Scientist: The target is a conserved domain protein from Clostridium, possibly just one domain of it: MKSVIKILNMNSQKDSKKIQNILIHSTGVIASQTSLIKKEVTVVYDDLSIKIEKIIELIEDLGYLVI

The starting nanobody, numbered sequentially along its chain, is: QVQLVESGGGLVQAGGSLRLSCAASGRTSSLYGMGWFRQAPGKEREIVGAIRWSNDITYYADSVRGRVTISRDYAQNTVYLQMNSLKPEDTAVYYCAADTGRLGFRRFVSGEPDYWGQGTQVTVSS

The two are predicted to dock like this:
Amino acid sequence: MKSVIKILNMNSQKDSKKIQNILIHSTGVIASQTSLIKKEVTVVYDDLSIKIEKIIELIEDLGYLVI
Amino acid sequence: QVQLVESGGGLVQAGGSLRLSCAASGRTSSLYGMGWFRQAPGKEREIVGAIRWSNDITYYADSVRGRVTISRDYAQNTVYLQMNSLKPEDTAVYYCAADTGRLGFRRFVSGEPDYWGQGTQVTVSS
């Protein structure tokens, strides 16, 4: 599965690194890539291991605004 | 089910301020968040902003950024929309909305939250 998640308050490389770090340590997440210009993270994941709702919850629990 | 009741609408002069309230009742523990929409005559309903129920993270549409504040009263299950520096273009019916989805603010931004109030009229005179 591949999903694009928009994150309005991902404003710096520090934010990008926090988000990528939580995702890379999550079982079922295969890859992620951020774009600070688009304010997006693209996530490749195994939807038998993890659902998009959980991925969004992980990002929100860091204090980020997902739209 | 969740019921939403708005109050605080009315007539205000341009440059003025107004605070809208929305009381939520019913199964509010399942809410992701609450927010505000508006619909001006002849226009599509648009998001004004939203607040996440669990931690008060807020989203604001660009058209109102810097002029509105969304806050809540945990004890009364009430969400407020404080609007400042009002313009005639802010004239609309304002709707409270609530959502149980787990997809962040996506359903608010797309205009598809689960529950809606009946709306309250805000009129800004020049």
């Amino acid at each position: 599965m591949k999903s694009v998640i928009k994150i309005l308050n991902m404003n710096s490389q520090k934010d990008s690194k926090k988000i990528q770090n939580i995702l890379i340590h999550s079982t079922g997440v295969i890859a992620s890539q951020t774009s600070l210009i688009k304010k997006e993270v693209t996530v490749v994941y195994d939807d038998l291991s993890i659902k998009i709702e959980k991925i969004i919850e992980l990002i929100e629990d860091l204090g980020y605004l997902v739209i | 089910q969740v019921q939403l009741v708005e109050s605080g609408g009315g007539l205000v002069q341009a440059g003025g301020s107004l605070r809208l309230s929305c009381a939520a009742s019913g199964r509010t523990s399942s809410l992701y968040g609450m927010g505000w929409f508006r619909q001006a005559p002849g226009k599509e309903r648009e998001i004004v902003g939203a607040i996440r129920w669990s931690n008060d993270i807020t989203y604001y549409a660009d058209s109102v950024r810097g002029r509105v504040t969304i806050s809540r009263d945990y004890a009364q299950n009430t969400v407020y929309l404080q609007m400042n520096s009002l313009k005639p273009e802010d004239t609309a019916v304002y709707y409270c909305a609530a959502d149980t989805g787990r997809l962040g603010f996506r359903r608010f931004v797309s205009g598809e939250p689960d529950y809606w109030g009946q709306g309250t009229q805000v009129t800004v005179s020049s």

Colleague: Every structure and binding change here is a computational prediction, not an observation.

Scientist: Is the interaction with the target likely to be reinforced by I57→A with R102→K?

Colleague: No, likely undermined. The binder's I57, in CDR2, rests against target G63 and L65, while its R102, in CDR3, lies against target E53. The candidate has no reliable placement. Alanine may be too short to cover that patch, but the mutations can't be judged separately.

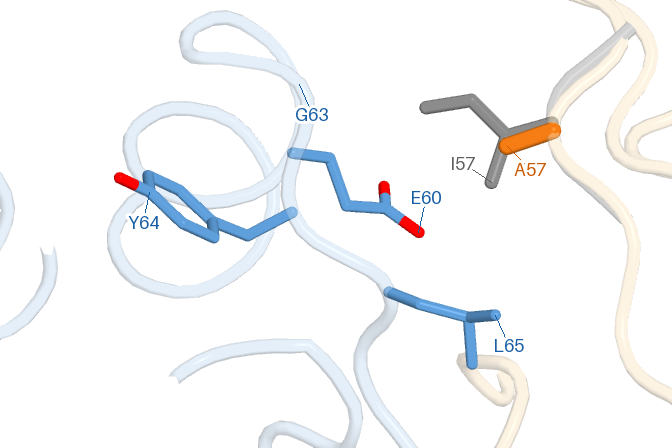
I57→A overlaid on the parent's pose near target E60, G63, Y64 and L65, with the old side chain gray, the new orange and the target blue. Only one of the repeated predictions is pictured each time, with dashes for its possible hydrogen bonds; a bond that most other predictions lack is treated as absent in the text.

Scientist: For R106→E, which way does binding move?

Colleague: Sharply downward, by prediction. R106 in CDR3 leans on target I67, and with glutamate the model can't settle on a binding mode. The target surface carries several acidic residues, so reversing the charge plausibly brings repulsion as well as a poorer fit.

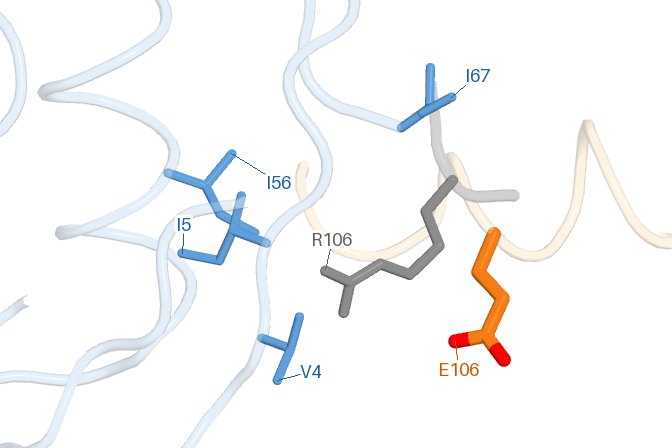
R106→E overlaid on the parent's pose, with target V4, I5, I56 and I67.

Scientist: Do N55→K, I57→L and V109→M together cost us any binding?

Colleague: No, they bring a large predicted gain. In CDR2, N55 only grazes target E60, whereas K55 lies against target D61 and hydrogen-bonds to its backbone. L57 keeps the contacts with G63 and L65 and adds E60. In CDR3, M109 touches target I67 as valine does.

Nearby, the binder's S54 gains a hydrogen bond to D61, its Y32 loses one to E60, and its R52 gives up packing against E60 and a salt bridge to D61. Lysine seems well suited to this acidic helix, though no mutation can take sole credit. This candidate becomes the parent sequence.

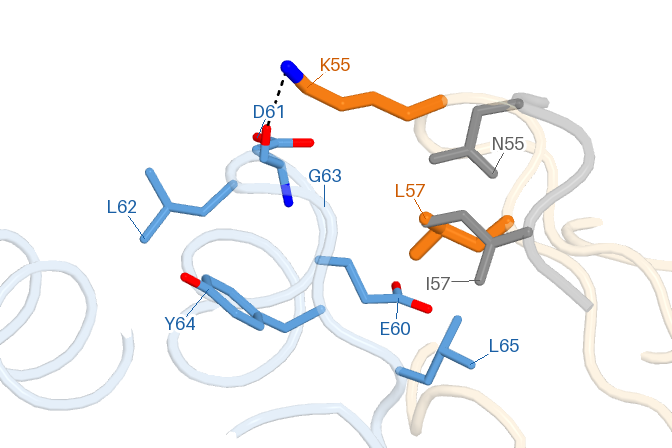
I57→L and N55→K beside target E60, D61, G63 and L65.

Scientist: Rank R52→Y with K55→A against the parent sequence. Which binds more strongly?

Colleague: The parent, by a wide predicted margin. Its R52 in CDR2 forms a salt bridge with target E60, and K55 engages D61. The candidate has no dependable docking, perhaps because both positive charges facing those acids are gone.

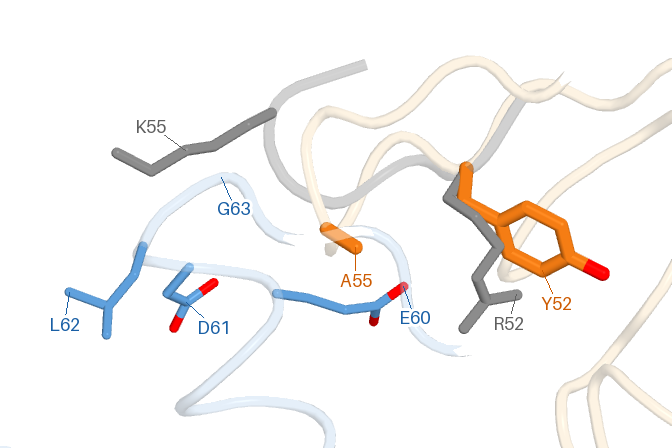
K55→A and R52→Y overlaid on the parent's pose near target E60 and D61.

Scientist: Are K55→I, Y59→S and G104→S likely to reinforce the interaction?

Colleague: No, likely to undermine it severely. Isoleucine can't make K55's hydrogen bond to target D61, and serine lacks the ring that Y59, in CDR2, sets against target L8. G104 in CDR3 skims target I56, E60 and V66, possibly leaving little room for a side chain. With no clear bound arrangement, the cause stays open.

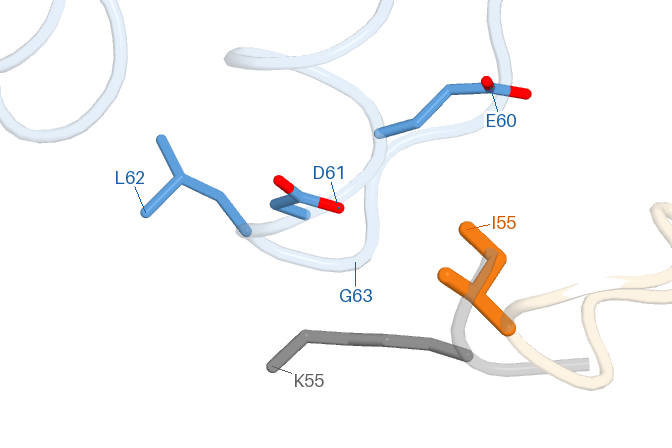
K55→I overlaid on the parent's pose near target E60, D61, L62 and G63.

Scientist: What direction does binding take with G101→S and D114→S?

Colleague: Upward: it is predicted to improve. Neither CDR3 position touches the target steadily, before or after. Elsewhere, the binder's Y32 regains its hydrogen bond to E60, and K55 trades packing against D61 for a salt bridge to it, while also meeting E60. S54 loses its bond to D61.

Removing an aspartate may help against an acidic surface, or serine may steady the loop, but the contacts don't decide between them. Both mutations join the parent sequence.

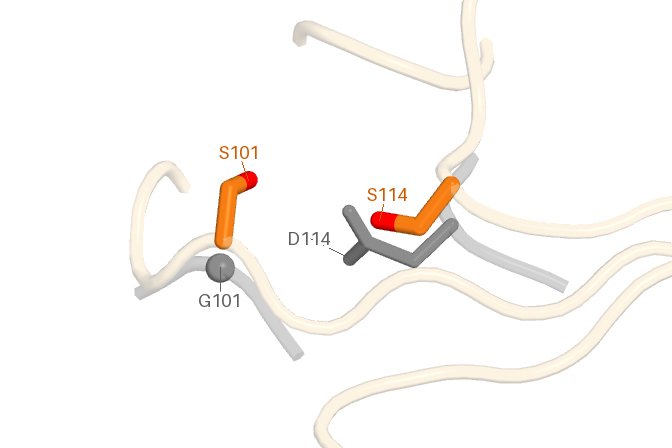
G101→S and D114→S, with no target residue close enough to be drawn.

Scientist: Is there a cost to combining L57→N, R102→Y and R106→I?

Colleague: Yes, a heavy loss of binding is expected. In the parent, L57 covers target E60, G63 and L65. R102 touches target E53 and forms a salt bridge with E57, and R106 meets I67. The candidate's position is unresolved. A polar replacement for leucine and the removal of two positive charges could each contribute.

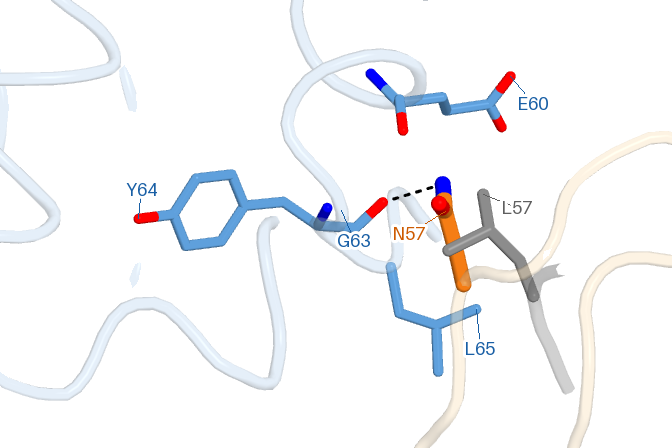
L57→N with target E60, G63, Y64 and L65.

Scientist: Which ranks higher, Y59→K or the parent sequence?

Colleague: The parent appears far stronger in the model. Its Y59 sits against L8 in a target loop, and with lysine no convincing complex emerges. A flexible, charged chain probably can't replace a ring against leucine. Added positive charge doesn't seem to help just anywhere.

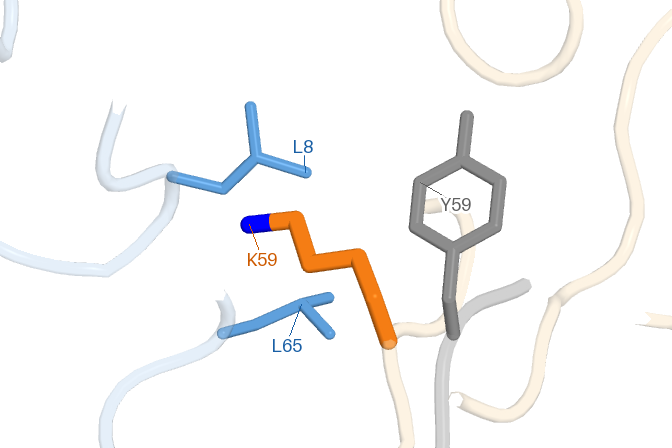
Y59→K with target L8 and L65.

Scientist: Would Y32→V, G104→D and F105→Y strengthen the interaction?

Colleague: No, they would likely weaken it greatly. Y32 in CDR1 hydrogen-bonds to target E60, and G104 lies close to that same acid. F105 in CDR3 nestles against target L65, V66 and I67, with a backbone-to-backbone hydrogen bond to V66. The candidate can't be placed reliably. Aspartate near E60 and a hydroxyl on that greasy patch are both suspects, but no mutation is isolated.

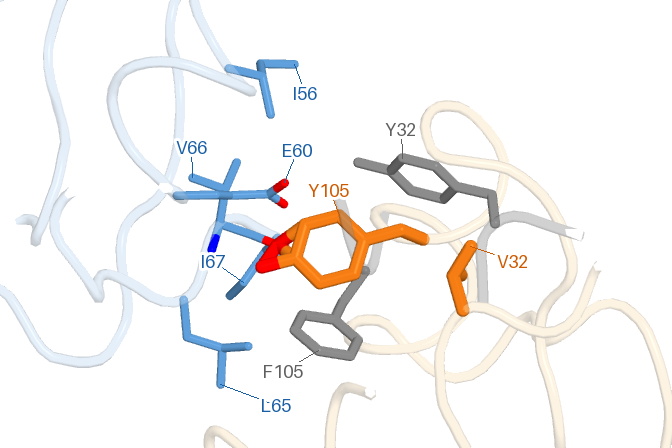
F105→Y and Y32→V with target I56, E60, L65, V66 and I67.

Scientist: And the direction of any change for Y32→N?

Colleague: Upward, with better predicted binding. The tyrosine's hydrogen bond to target E60 disappears, and N32 makes no lasting contact. The contacts don't explain the gain, but they suggest that bond is dispensable. N32 is carried into the parent sequence.

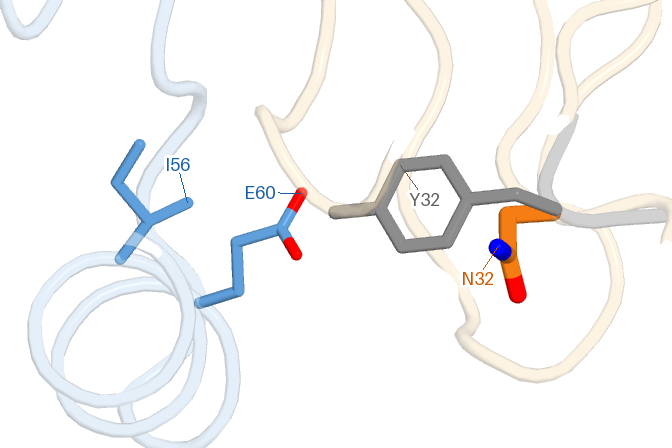
Y32→N with target I56 and E60.

Scientist: Do we give up anything with R52→N and R102→H?

Colleague: Yes, a great deal of predicted binding. The binder's R52 both lies against target E60 and pairs with its charge, while R102 rests against target E53. The model finds no trustworthy fit for the candidate. Both replacements are shorter and largely uncharged, which probably suits the acidic helix poorly.

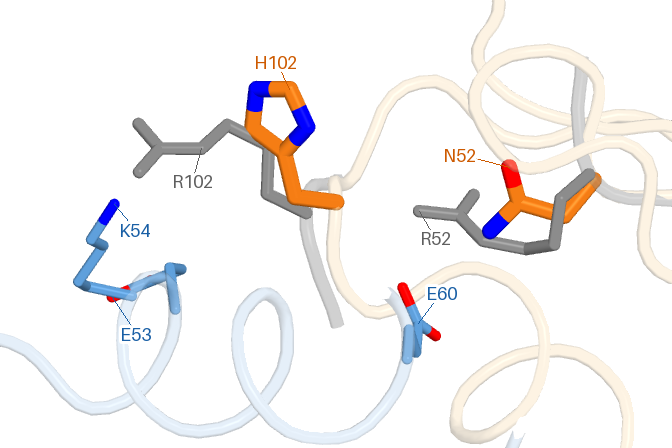
R102→H and R52→N with target E53, K54 and E60.

Scientist: How does L103→D rank against the parent sequence?

Colleague: The parent is predicted to bind more strongly. L103 in CDR3 fits against E53 and I56 on the target helix. Aspartate merely brushes I56 and V66, and the binder's R106 loses its contact with V66. I infer that the site prefers a nonpolar group beside I56 to another acid near E53.

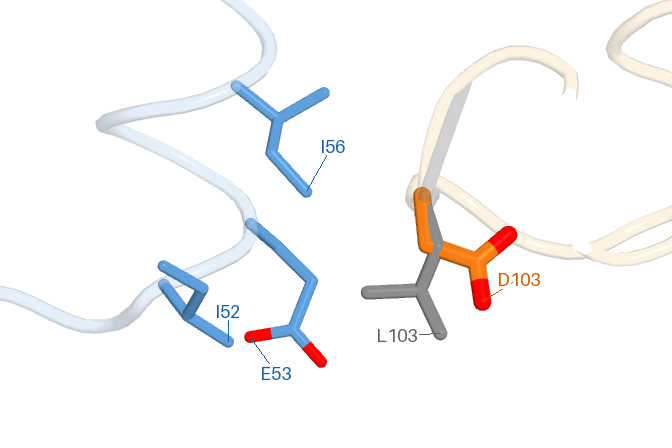
L103→D with target I52, E53 and I56.

Scientist: Is F105→I likely to reinforce the interaction?

Colleague: No, it is likely undermined, and badly. Isoleucine only skims target L65, V66 and I67, and the backbone hydrogen bond to V66 goes. The binder's L57 also loses L65, and its L103 loses I56. K55 gains a salt bridge to E60 and Y59 reaches L65, but these don't compensate. Hydrophobicity alone seems insufficient: the flat ring may seat the loop so the backbones can pair.

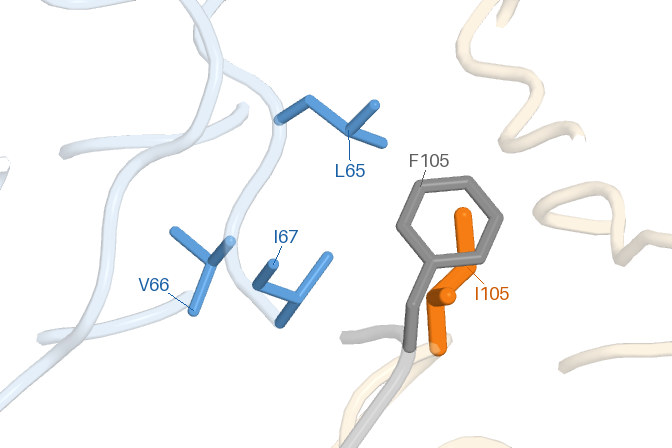
F105→I with target L65, V66 and I67.

Scientist: Where does binding go with G104→K, F105→E and R106→Y?

Colleague: Steeply downward in the prediction, with no well-defined complex. In the parent, G104 just skirts the target, F105 covers L65 through I67, and R106 touches V66 and I67. The candidate puts a long chain in place of glycine, an acid against hydrophobic residues and a ring in place of arginine. Any of these could disrupt the fit.

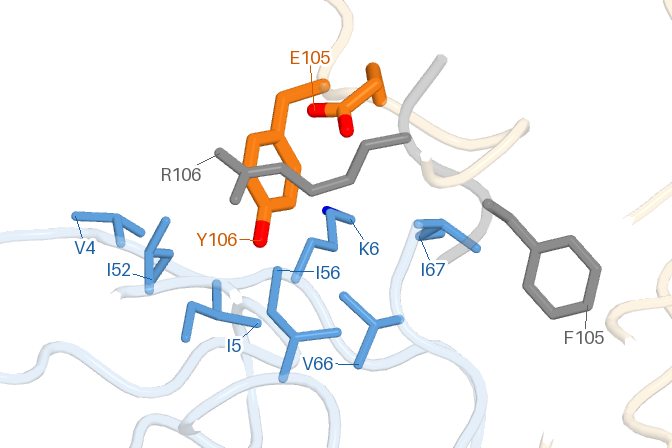
R106→Y and F105→E overlaid on the parent's pose near target V4, I56, V66 and I67.

Scientist: Does F105→W cost us anything?

Colleague: Yes, a large predicted loss. Tryptophan keeps an aromatic ring, yet the model no longer finds a secure arrangement to replace phenylalanine's fit along target L65, V66 and I67. It may be too bulky. Together with the isoleucine result, this points to a site that selects for shape.

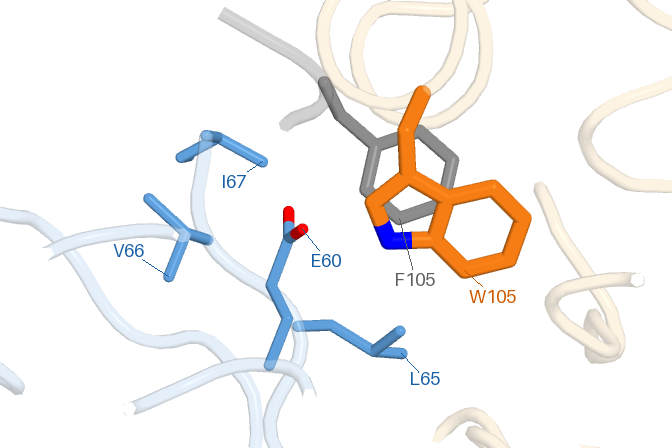
F105→W with target E60, L65, V66 and I67.

Scientist: Between the parent sequence and S54→R, L57→G and R102→K together, which is stronger?

Colleague: The parent is computed to be much stronger. The binder's S54 has no steady contact, L57 covers target E60, G63 and L65, and R102 meets E53. The candidate's docking is uncertain. Glycine removes the leucine's packing surface, which the extra arginine may not offset, but individual effects are unknown.

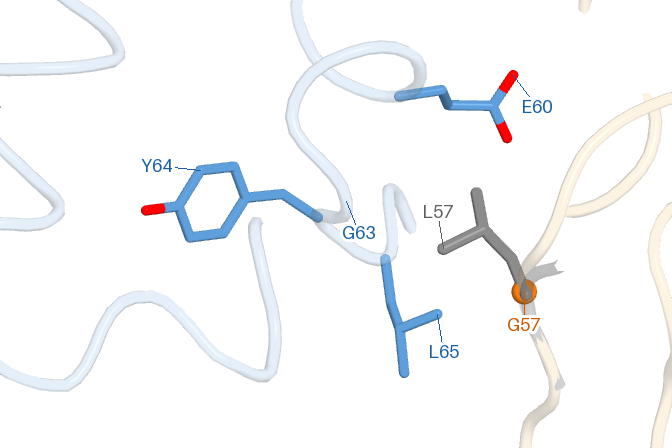
L57→G overlaid on the parent's pose near target E60, G63, Y64 and L65.

Scientist: Is R52→Y on its own likely to reinforce the interaction?

Colleague: No, likely to weaken it drastically, leaving no credible binding mode. Tyrosine can't reproduce arginine's salt bridge to target E60, which suggests that the charge pair matters. This mutation could also account for the earlier loss alongside K55→A, so that candidate says little about K55.

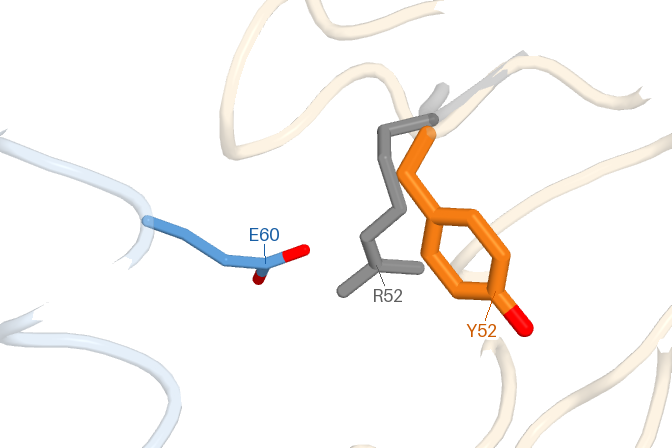
R52→Y overlaid on the parent's pose beside target E60.

Scientist: For L103→F, which way does binding shift?

Colleague: Far downward, according to the model. Leucine fits against target E53 and I56, while the phenylalanine candidate has no settled position. The ring may be too large or rigid there. Since aspartate also fares worse, both size and nonpolar character appear to count.

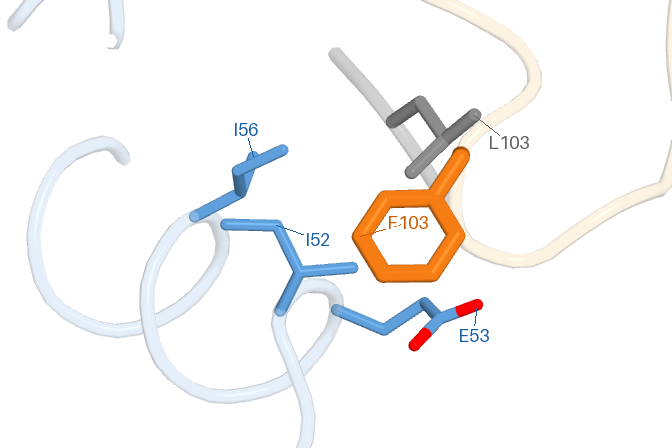
L103→F overlaid on the parent's pose near target I52, E53 and I56.

Scientist: Do L57→I, Y59→H and R102→K cost any binding?

Colleague: Yes, the expected loss is large. The binder's I57 still touches target E60, G63 and L65, and K102 still meets E53, but H59 contacts L65 instead of L8. L103 loses target I56, and R106 loses V66 while gaining a hydrogen bond to the backbone of I67. Conservative mutations seem to add up to looser hydrophobic packing, with no single one demonstrably responsible.

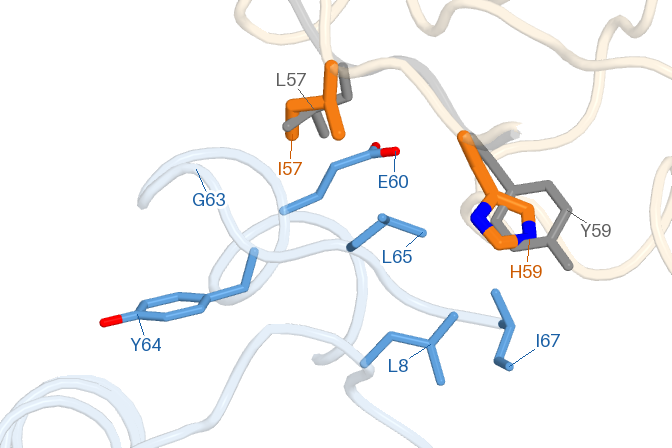
L57→I and Y59→H with target L8, E60, G63, Y64, L65 and I67.

Scientist: Which design comes out best overall?

Colleague: The one carrying Y32→N, N55→K, I57→L, G101→S, V109→M and D114→S. It is predicted to bind far better than the start, with a confidently modelled interface: QVQLVESGGGLVQAGGSLRLSCAASGRTSSLNGMGWFRQAPGKEREIVGAIRWSKDLTYYADSVRGRVTISRDYAQNTVYLQMNSLKPEDTAVYYCAADTSRLGFRRFMSGEPSYWGQGTQVTVSS

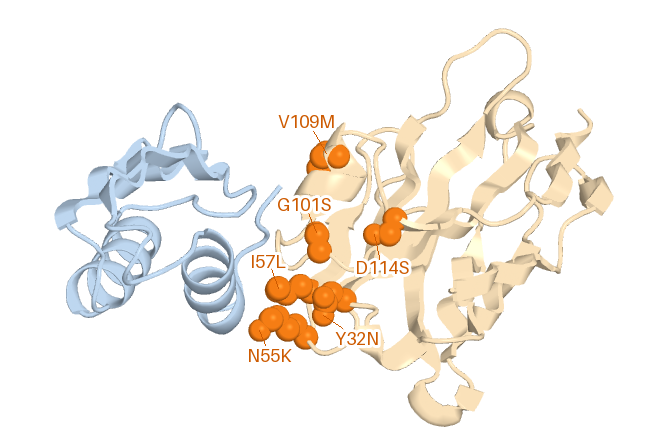
The whole final complex, with the target pale blue, the binder pale orange and side chains that differ from the start as orange spheres.

Scientist: So what does this target want from a binder?

Colleague: The predictions favor positive charge facing its acidic helix and closely fitted nonpolar groups on the neighboring loops. On the helix, the binder's R52 pairs with target E60, K55 pairs with D61, and R102 lies against E53, with L103 fitting against E53 and I56. On the loops, F105 covers target L65 through I67 and bonds to the V66 backbone. L57 meets G63 and L65, Y59 meets L8, R106 meets V66 and I67, and M109 meets I67.

Single mutations give the clearest support for keeping arginine at binder positions 52 and 106, tyrosine at 59, leucine at 103 and phenylalanine at 105. The case for K55, L57, R102, M109 and the small G104 is less certain, since they only change in combination. Asparagine is favored over tyrosine at 32, and serines at 101 and 114 help as a pair, all without steady target contact.

The predictions argue against acids at 103 or 106, lysine at 59, and bulkier rings at 103 or 105. Even a hydrophobic replacement can weaken modelled binding when its shape differs.